Walk-through of a nanobody design against a DUF503 domain-containing protein

The target is a DUF503 domain-containing protein, and the binder is a nanobody, a single antibody domain that makes most of its contacts through three loops, CDR1 to CDR3. Every structure and every verdict on binding below was computed, not measured in a laboratory.

Target sequence: MFELIIKAIEVQLFIFNAYSLKDKRSVVRSLIEKIKNRFNVSICETDNLSLWNKATIAIACVSNAAAHCDQIMDKVINFIDGDDRVEVTNISTIM

Starting nanobody: QVQLVESGGGLVQAGGSLRLSCAASGFTFEIILTAWYRQAPGKEREWVAAIRSENGSTKYADSVKGRFTISRDNAKNTVYLQMNSLKPEDTAVYYCYVISPNNYWGQGTQVTVSA

Folding the sequences together gives this model.
């Protein structure tokens, strides 16, 4: 039996040393590219686009197994937690 | 009414120690993150340390790792910055910063480290 599993989360980030939108965009773009290179997920910044020290990113996973998406999401969150430029301030489920 | 009250700043000789406090009151929502920033004259404000309220996780700027320790007393709703082995380059106004979920800044406290 085929199953289509789509899971998505929203991650709110605080950027410690951002003093302009340029500073924030540099950090967020770098983080997004690192995640894209290591994990099979779709990712983009979705909110707080005008704020200098906050960002919201959405991350989505497609699989035929919910446990696989859960494992990927856990690994992505751990990867973000290991980045000293940012702090995760909230995680919420979109779908 | 939201208040952040900073204390503990002062004049100290190089190699000495100071403990800064940031007492938070009047918040209706849980504090998510408390951080210390500092600004020396003629320089941009820079991040020093942060503590996450949920799990007590801490992060430090490279310039202060091993010398400064951030901690939180949940009963007093107070965050501390223990500053050891102080250097003249640590001289700055230190600001408390809180996310809950809006952003709040303290008034700042002066730390001066003499040679």
């Amino acid at each position: 039996m085929f199953e289509l599993i789509i899971k998505a989360i929203e991650v709110q980030l605080f950027i410690f040393n951002a003093y302009s939108l340029k500073d924030k965009r540099s950090v967020v773009r770098s983080l997004i590219e690192k995640i894209k290179n290591r994990f099979n997920v779709s990712i983009c910044e979705t909110d707080n686009l005008s704020l200098w020290n906050k960002a919201t990113i959405a991350i989505a996973c497609v699989s035929n197994a919910a446990a696989h998406c859960d494992q990927i999401m856990d690994k992505v969150i751990n990867f973000i937690d290991g980045d000293d430029r940012v702090e995760v301030t909230n995680i919420s489920t979109i779908m | 009414q939201v208040q952040l009250v900073e204390s503990g700043g002062g004049l100290v000789q190089a190699g000495g120690s100071l403990r800064l406090s940031c007492a938070a009151s009047g918040f209706t929502f849980e504090i998510i993150l408390t951080a210390w920033y500092r600004q020396a004259p003629g320089k941009e404000r820079e991040w020093v340390a942060a503590i996450r309220s949920e799990n007590g996780s801490t992060k430090y700027a490279d310039s202060v790792k091993g010398r400064f320790t951030i901690s939180r007393d949940n009963a007093k709703n107070t965050v501390y910055l223990q500053m050891n082995s102080l250097k003249p380059e640590d001289t700055a106004v230190y600001y408390c910063y809180v996310i809950s979920p809006n952003n709040y800044w303290g008034q700042g406290t002066q730390v001066t480290v003499s040679a």

Residues are numbered sequentially along each chain, not by an antibody scheme. The target site combines strand residues (F14, K54, V86, E87, V88, T89), loop residues (F16, N17, Y19, D83, D84) and the helix residues I80 and D81. It therefore offers greasy aromatic surface beside a cluster of negative charge. In the starting model, the binder's L33 and I32 (CDR1) lay against F14 with E87, and against T89. Its R52 and K59 (CDR2) formed salt bridges with the target's E87, and K59 also touched F16. In CDR3, Y97 and I99 covered F14. The framework added contacts of its own: Y37, R45 and W47 around F16, N17 and Y19, and K65 in a salt bridge with D84.

Each round below started from the current lead, the best design so far.

1. N103S shortened a polar side chain in CDR3 of the starting design. It was a predicted gain, so S103 was carried forward. N103 had hydrogen-bonded to the target's K54, while S103 hardly reached that lysine. The visible contacts therefore do not explain the gain; a lost hydrogen bond would, if anything, suggest the opposite.

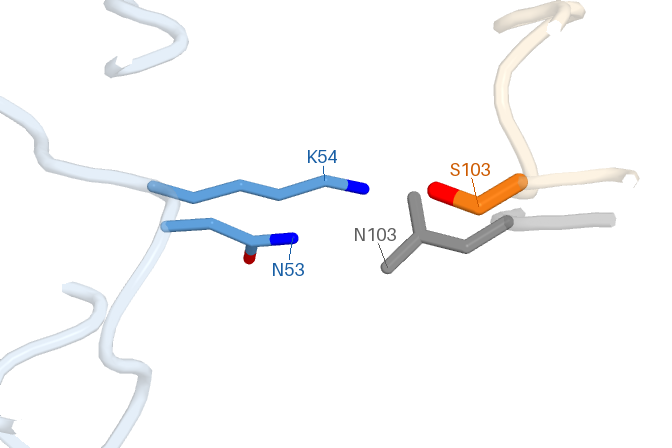
N103S near the target's N53 and K54, with the old side chain in gray, the new one in orange and the target residues in blue. Dashes in these pictures mark polar contacts in a single prediction; the text follows the consensus of the predictions, so the two can differ.

2. I99H placed a partly polar aromatic ring at a greasy CDR3 position. The model made this variant less likely to bind, and I99 stayed. The isoleucine had rested on the target's F14; the histidine lay against T89 instead, and the backbone of W47 gained a hydrogen bond to Y19. Losing greasy contact with F14 may have cost more than the new contacts returned.

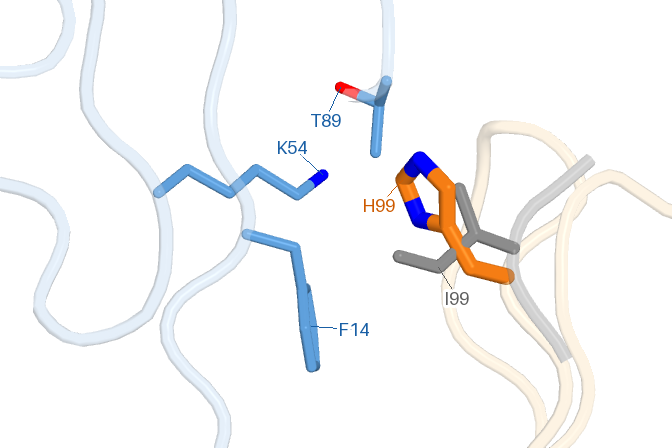
I99H, drawn with the target's F14, K54 and T89.

3. L33K exchanged a greasy CDR1 side chain for a long, positively charged one. It was a large predicted loss, and the current lead kept L33. That leucine had been nestled against F14 and E87. With lysine the model gave no placement it could trust, so no new contacts can be read. A positive charge could in principle pair with E87, but it probably suits the neighboring F14 poorly.

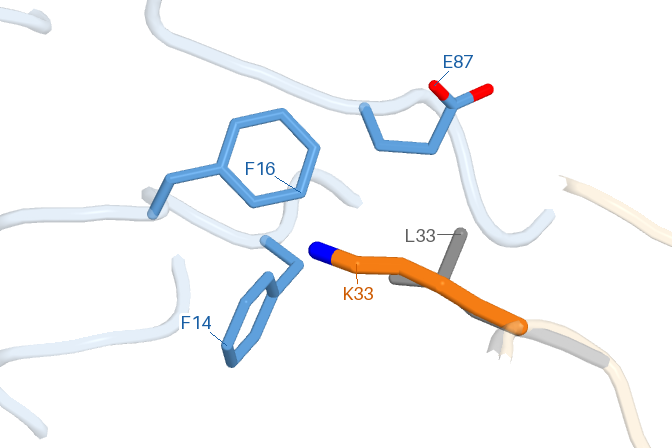
L33K laid onto the earlier design's pose, with the target's F14, F16 and E87.

4. L33W tried a large aromatic side chain at the same CDR1 position. Affinity was expected to fall steeply, and L33 was retained. Again the contacts of L33 with F14 and E87 gave way to a complex without a reliable placement. Tryptophan is largely greasy, so polarity is an unlikely culprit; its bulk may be too much here.

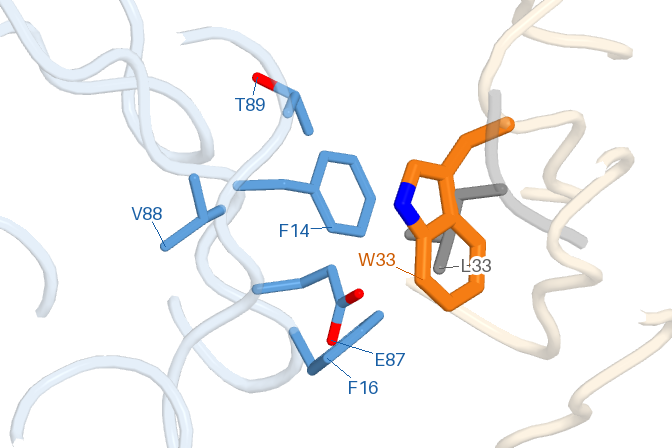
L33W, with the target's F14, F16, E87, V88 and T89.

5. L33F + E54D paired a medium-sized aromatic replacement in CDR1 with a slightly shorter acid in CDR2. Together they were expected to enhance affinity, and both entered the current lead. F33 kept the contacts with F14 and E87 and added F16, which suits an aromatic ring. Neither E54 nor D54 had a steady contact with the target. Nearby, K59 moved its packing from F16 to D84. The larger surface of F33 may have helped, but the two replacements were never tested apart, so the credit cannot be divided.

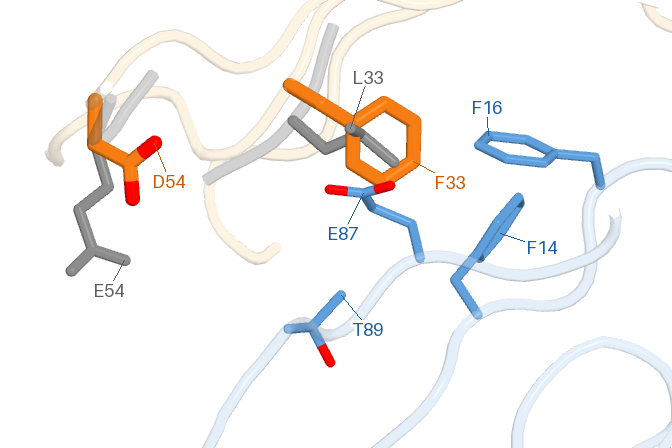
L33F + E54D, with the target's F14, F16, E87 and T89.

6. I32Y + F33R changed two neighboring CDR1 residues, one to a polar aromatic and the other to a positive charge. The pair brought a large predicted loss, and I32 and F33 remained. Before, I32 had covered T89, while F33 had touched F14, F16 and E87. Afterward the model could not settle the complex. Putting a charge against two phenylalanines is a plausible cause, though the pairing leaves the share of each replacement unknown.

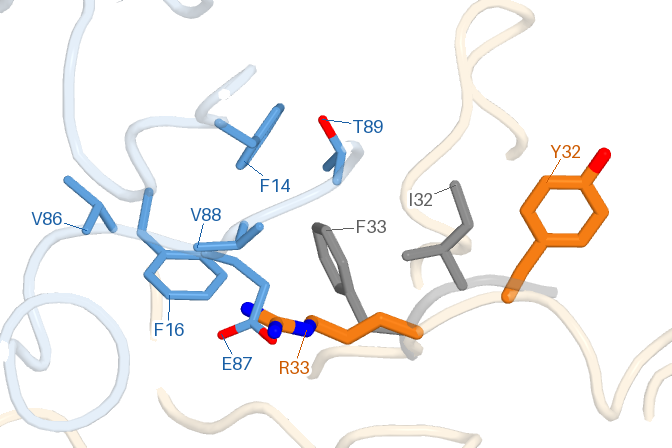
I32Y + F33R laid onto the earlier design's pose, with the target's F14, F16, V86, E87, V88 and T89.

7. R52H replaced a long, charged CDR2 side chain with a shorter one that is mostly neutral at physiological pH. The variant was much less likely to bind, by the model, so R52 stayed. The arginine had done two jobs: a salt bridge with E87 and a side-chain hydrogen bond to the backbone of V88. The histidine complex had no dependable placement. Loss of a firm positive charge opposite E87 is the likeliest reason.

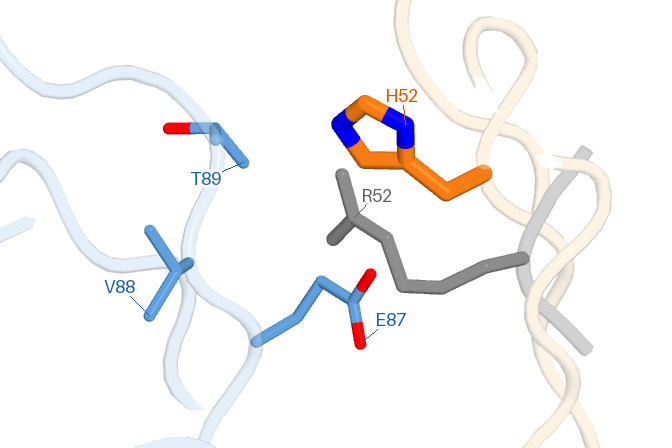
R52H, with the target's E87, V88 and T89.

8. Y97W enlarged an aromatic side chain in CDR3. It was a predicted loss, and Y97 was kept. Both the tyrosine and the tryptophan lay against the target's F14, and the variant even gained a contact between the binder's E44 and Y19. The contact list thus gives no clear reason for the decline.

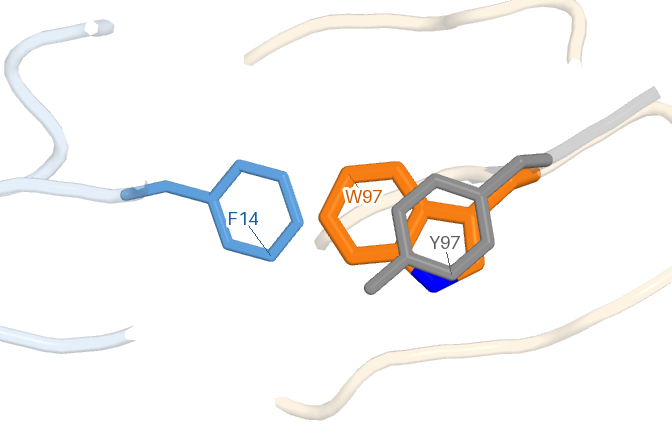
Y97W, with the target's F14.

9. K59N removed a positive charge from CDR2 and shortened the side chain. A steep drop in affinity was predicted, and the current lead kept K59. This lysine had a salt bridge with E87, side-chain hydrogen bonds to the backbone of D81, D83 and V86, and contact with D84. With asparagine, the predicted complex was too uncertain to read. A short, neutral side chain cannot supply the charge that this acidic patch appears to favor.

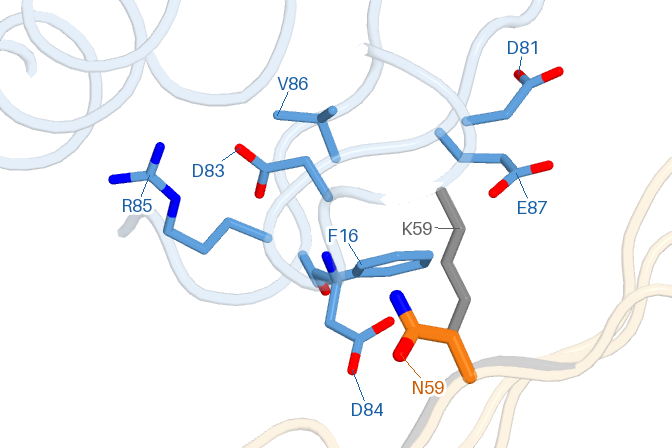
K59N laid onto the earlier design's pose, with the target's F16, D81, D83, D84, R85, V86 and E87.

10. I32T made a greasy CDR1 residue smaller and more polar. Modelled binding fell sharply, and I32 remained. The isoleucine had been in contact with T89; the threonine version gave no placement worth interpreting. Less greasy surface is a reasonable guess at the cause.

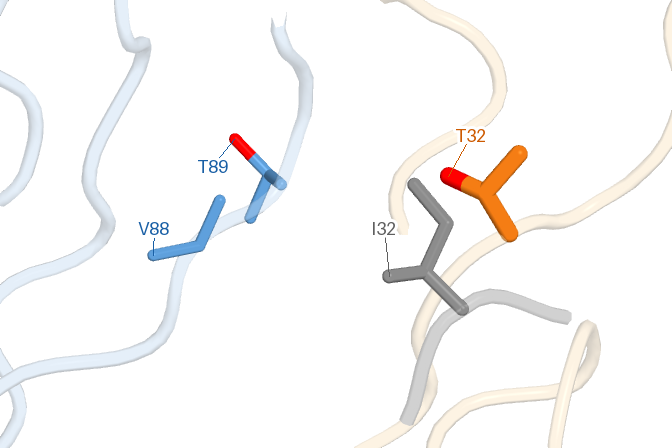
I32T, with the target's V88 and T89.

11. I99H returned to CDR3, this time in a lead that already carried S103, F33 and D54. Here it was a predicted gain, and H99 joined the current lead. I99 had touched only F14, whereas H99 touched both F14 and T89. In round 2 the same histidine had given up F14 to reach T89. Keeping both contacts may be what made the difference, and it shows that a replacement's value can depend on the residues around it.

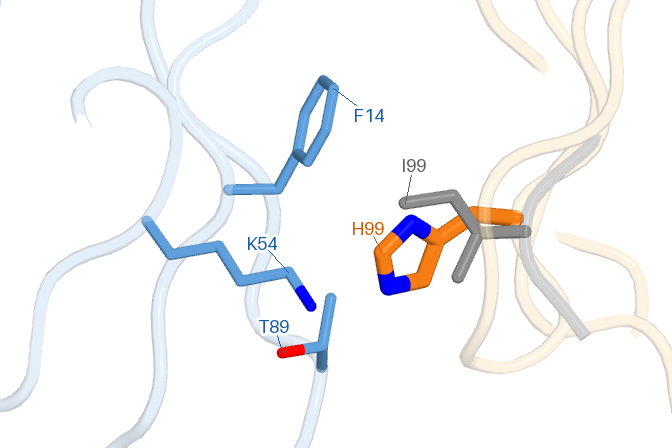
I99H in the later lead, with the target's F14, K54 and T89.

12. R52N + K59H altered both positively charged CDR2 positions at once. The result was a large predicted loss, and R52 and K59 were retained. Between them they had supplied two salt bridges to E87, along with hydrogen bonds to the backbone of V88, D81, D83 and V86. No credible placement survived the double change. Weakening the positive charge beside these acids probably mattered, but this round cannot say which replacement did more harm.

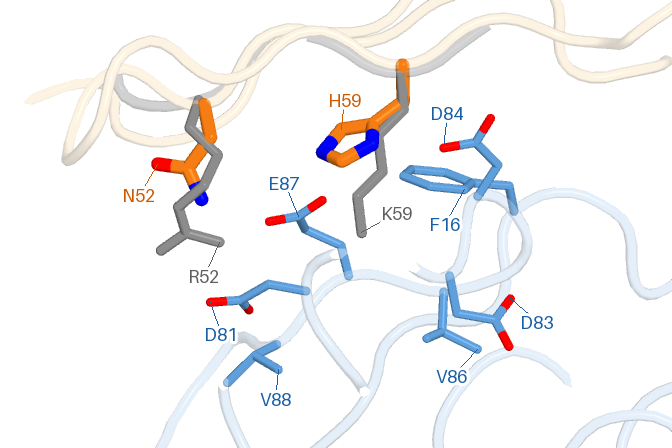
R52N + K59H laid onto the earlier design's pose, with the target's F16, D81, D83, D84, V86, E87 and V88.

13. P101T replaced a rigid CDR3 proline with a more flexible, polar residue. It was expected to reduce affinity greatly, so P101 stayed. The proline itself had made only a slight contact with K54. In the variant, the binder sat differently on the target, and the backbone of T101 hydrogen-bonded to T93. Proline restricts the backbone, so its loss may have allowed the loop to change shape.

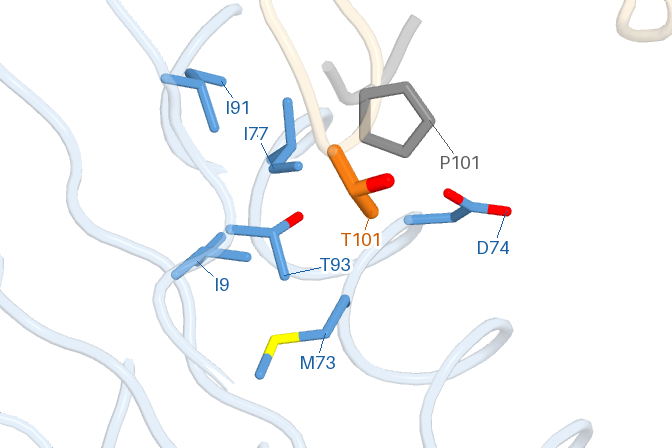
P101T, with the old binder laid onto the new pose and the target's I9, M73, D74, I77, I91 and T93.

14. N102D added a negative charge to CDR3. Predicted affinity was essentially unchanged, and the current lead kept N102. Neither side chain had a steady contact with the target, which fits the flat result.

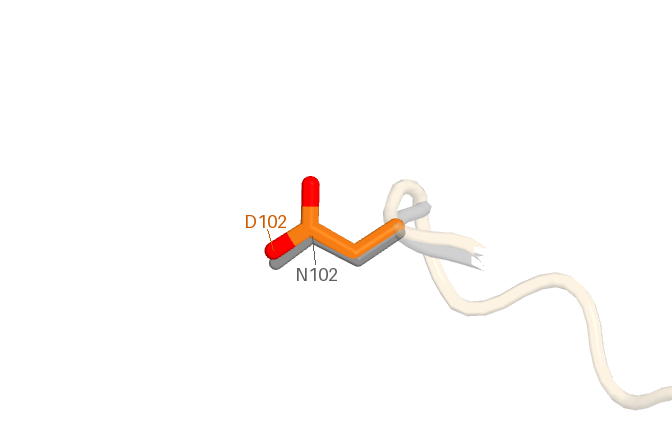
N102D, with no target residue close enough to be drawn.

15. I32H brought a polar aromatic ring to the CDR1 position beside T89. The model judged it less likely to bind, and I32 was kept. The isoleucine had sat firmly against T89; the histidine made only a marginal contact there. The weaker contact is a simple, if tentative, explanation.

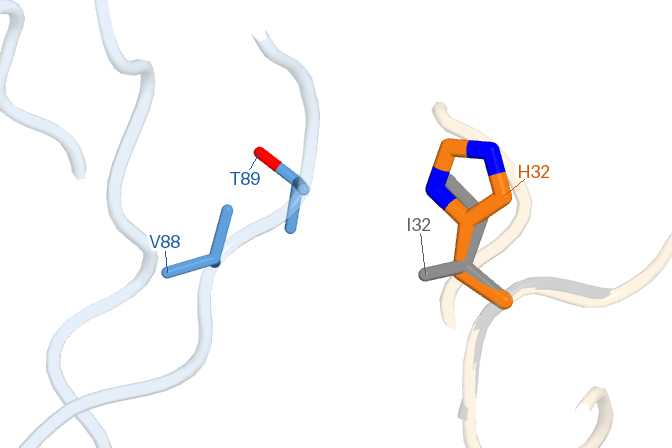
I32H, with the target's V88 and T89.

16. I32W put a much larger greasy aromatic at that same position. This too was a predicted loss, and I32 stayed in place. Tryptophan still covered T89, so loss of that contact cannot be the reason. Excess size is possible, but the contacts do not show it.

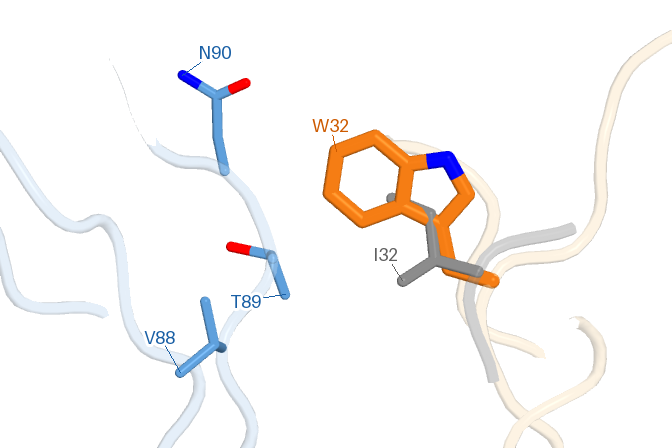
I32W, with the target's V88, T89 and N90.

The overall best was therefore the lead established in round 11, carrying L33F, E54D, I99H and N103S. It was predicted to bind far better than the starting design, although the model's confidence in its interface was only moderate.

Final nanobody: QVQLVESGGGLVQAGGSLRLSCAASGFTFEIIFTAWYRQAPGKEREWVAAIRSDNGSTKYADSVKGRFTISRDNAKNTVYLQMNSLKPEDTAVYYCYVHSPNSYWGQGTQVTVSA

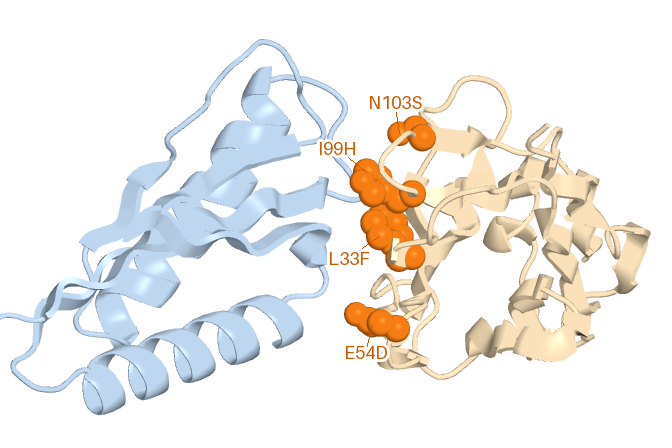
The whole final complex, with the target in pale blue, the binder in pale orange and the side chains that differ from the start as orange spheres.

What this target wants from a binder

The predictions favor a greasy center flanked by positive charge. At position 33, a medium-sized aromatic suits the target's F14 and F16. Phenylalanine was in the favored design, though it arrived with E54D. Lysine and tryptophan both did badly in place of the original leucine, and arginine did badly alongside I32Y. At position 32, isoleucine beside T89 is the safest choice: threonine, histidine and tryptophan were each predicted to be worse, and tyrosine was tried only in that same failed pair.

In CDR2, the predictions favor keeping arginine at 52 and lysine at 59, facing E87 and the acidic stretch around D81, D83 and D84. R52H and K59N each caused a large predicted loss alone. Asparagine at 52 and histidine at 59 were tested only together, with an equally poor result.

In CDR3, tyrosine at 97 is favored over tryptophan against F14. Histidine at 99 is favored only in the later setting, where it reached both F14 and T89; with the original L33, E54 and S103 it was a loss. Proline at 101 is worth keeping for its apparent effect on the loop, not for direct contact. Position 102 tolerated a change of charge, and serine at 103 was favored for reasons the contacts do not reveal.

The framework residues Y37, E44, R45, W47 and K65, with A50 in CDR2, also touch the target in the final model. None was varied, so their importance remains an open question. Above all, the predictions advise against placing charge at 33, removing it from 52 or 59, or assuming that a larger aromatic must be a better one.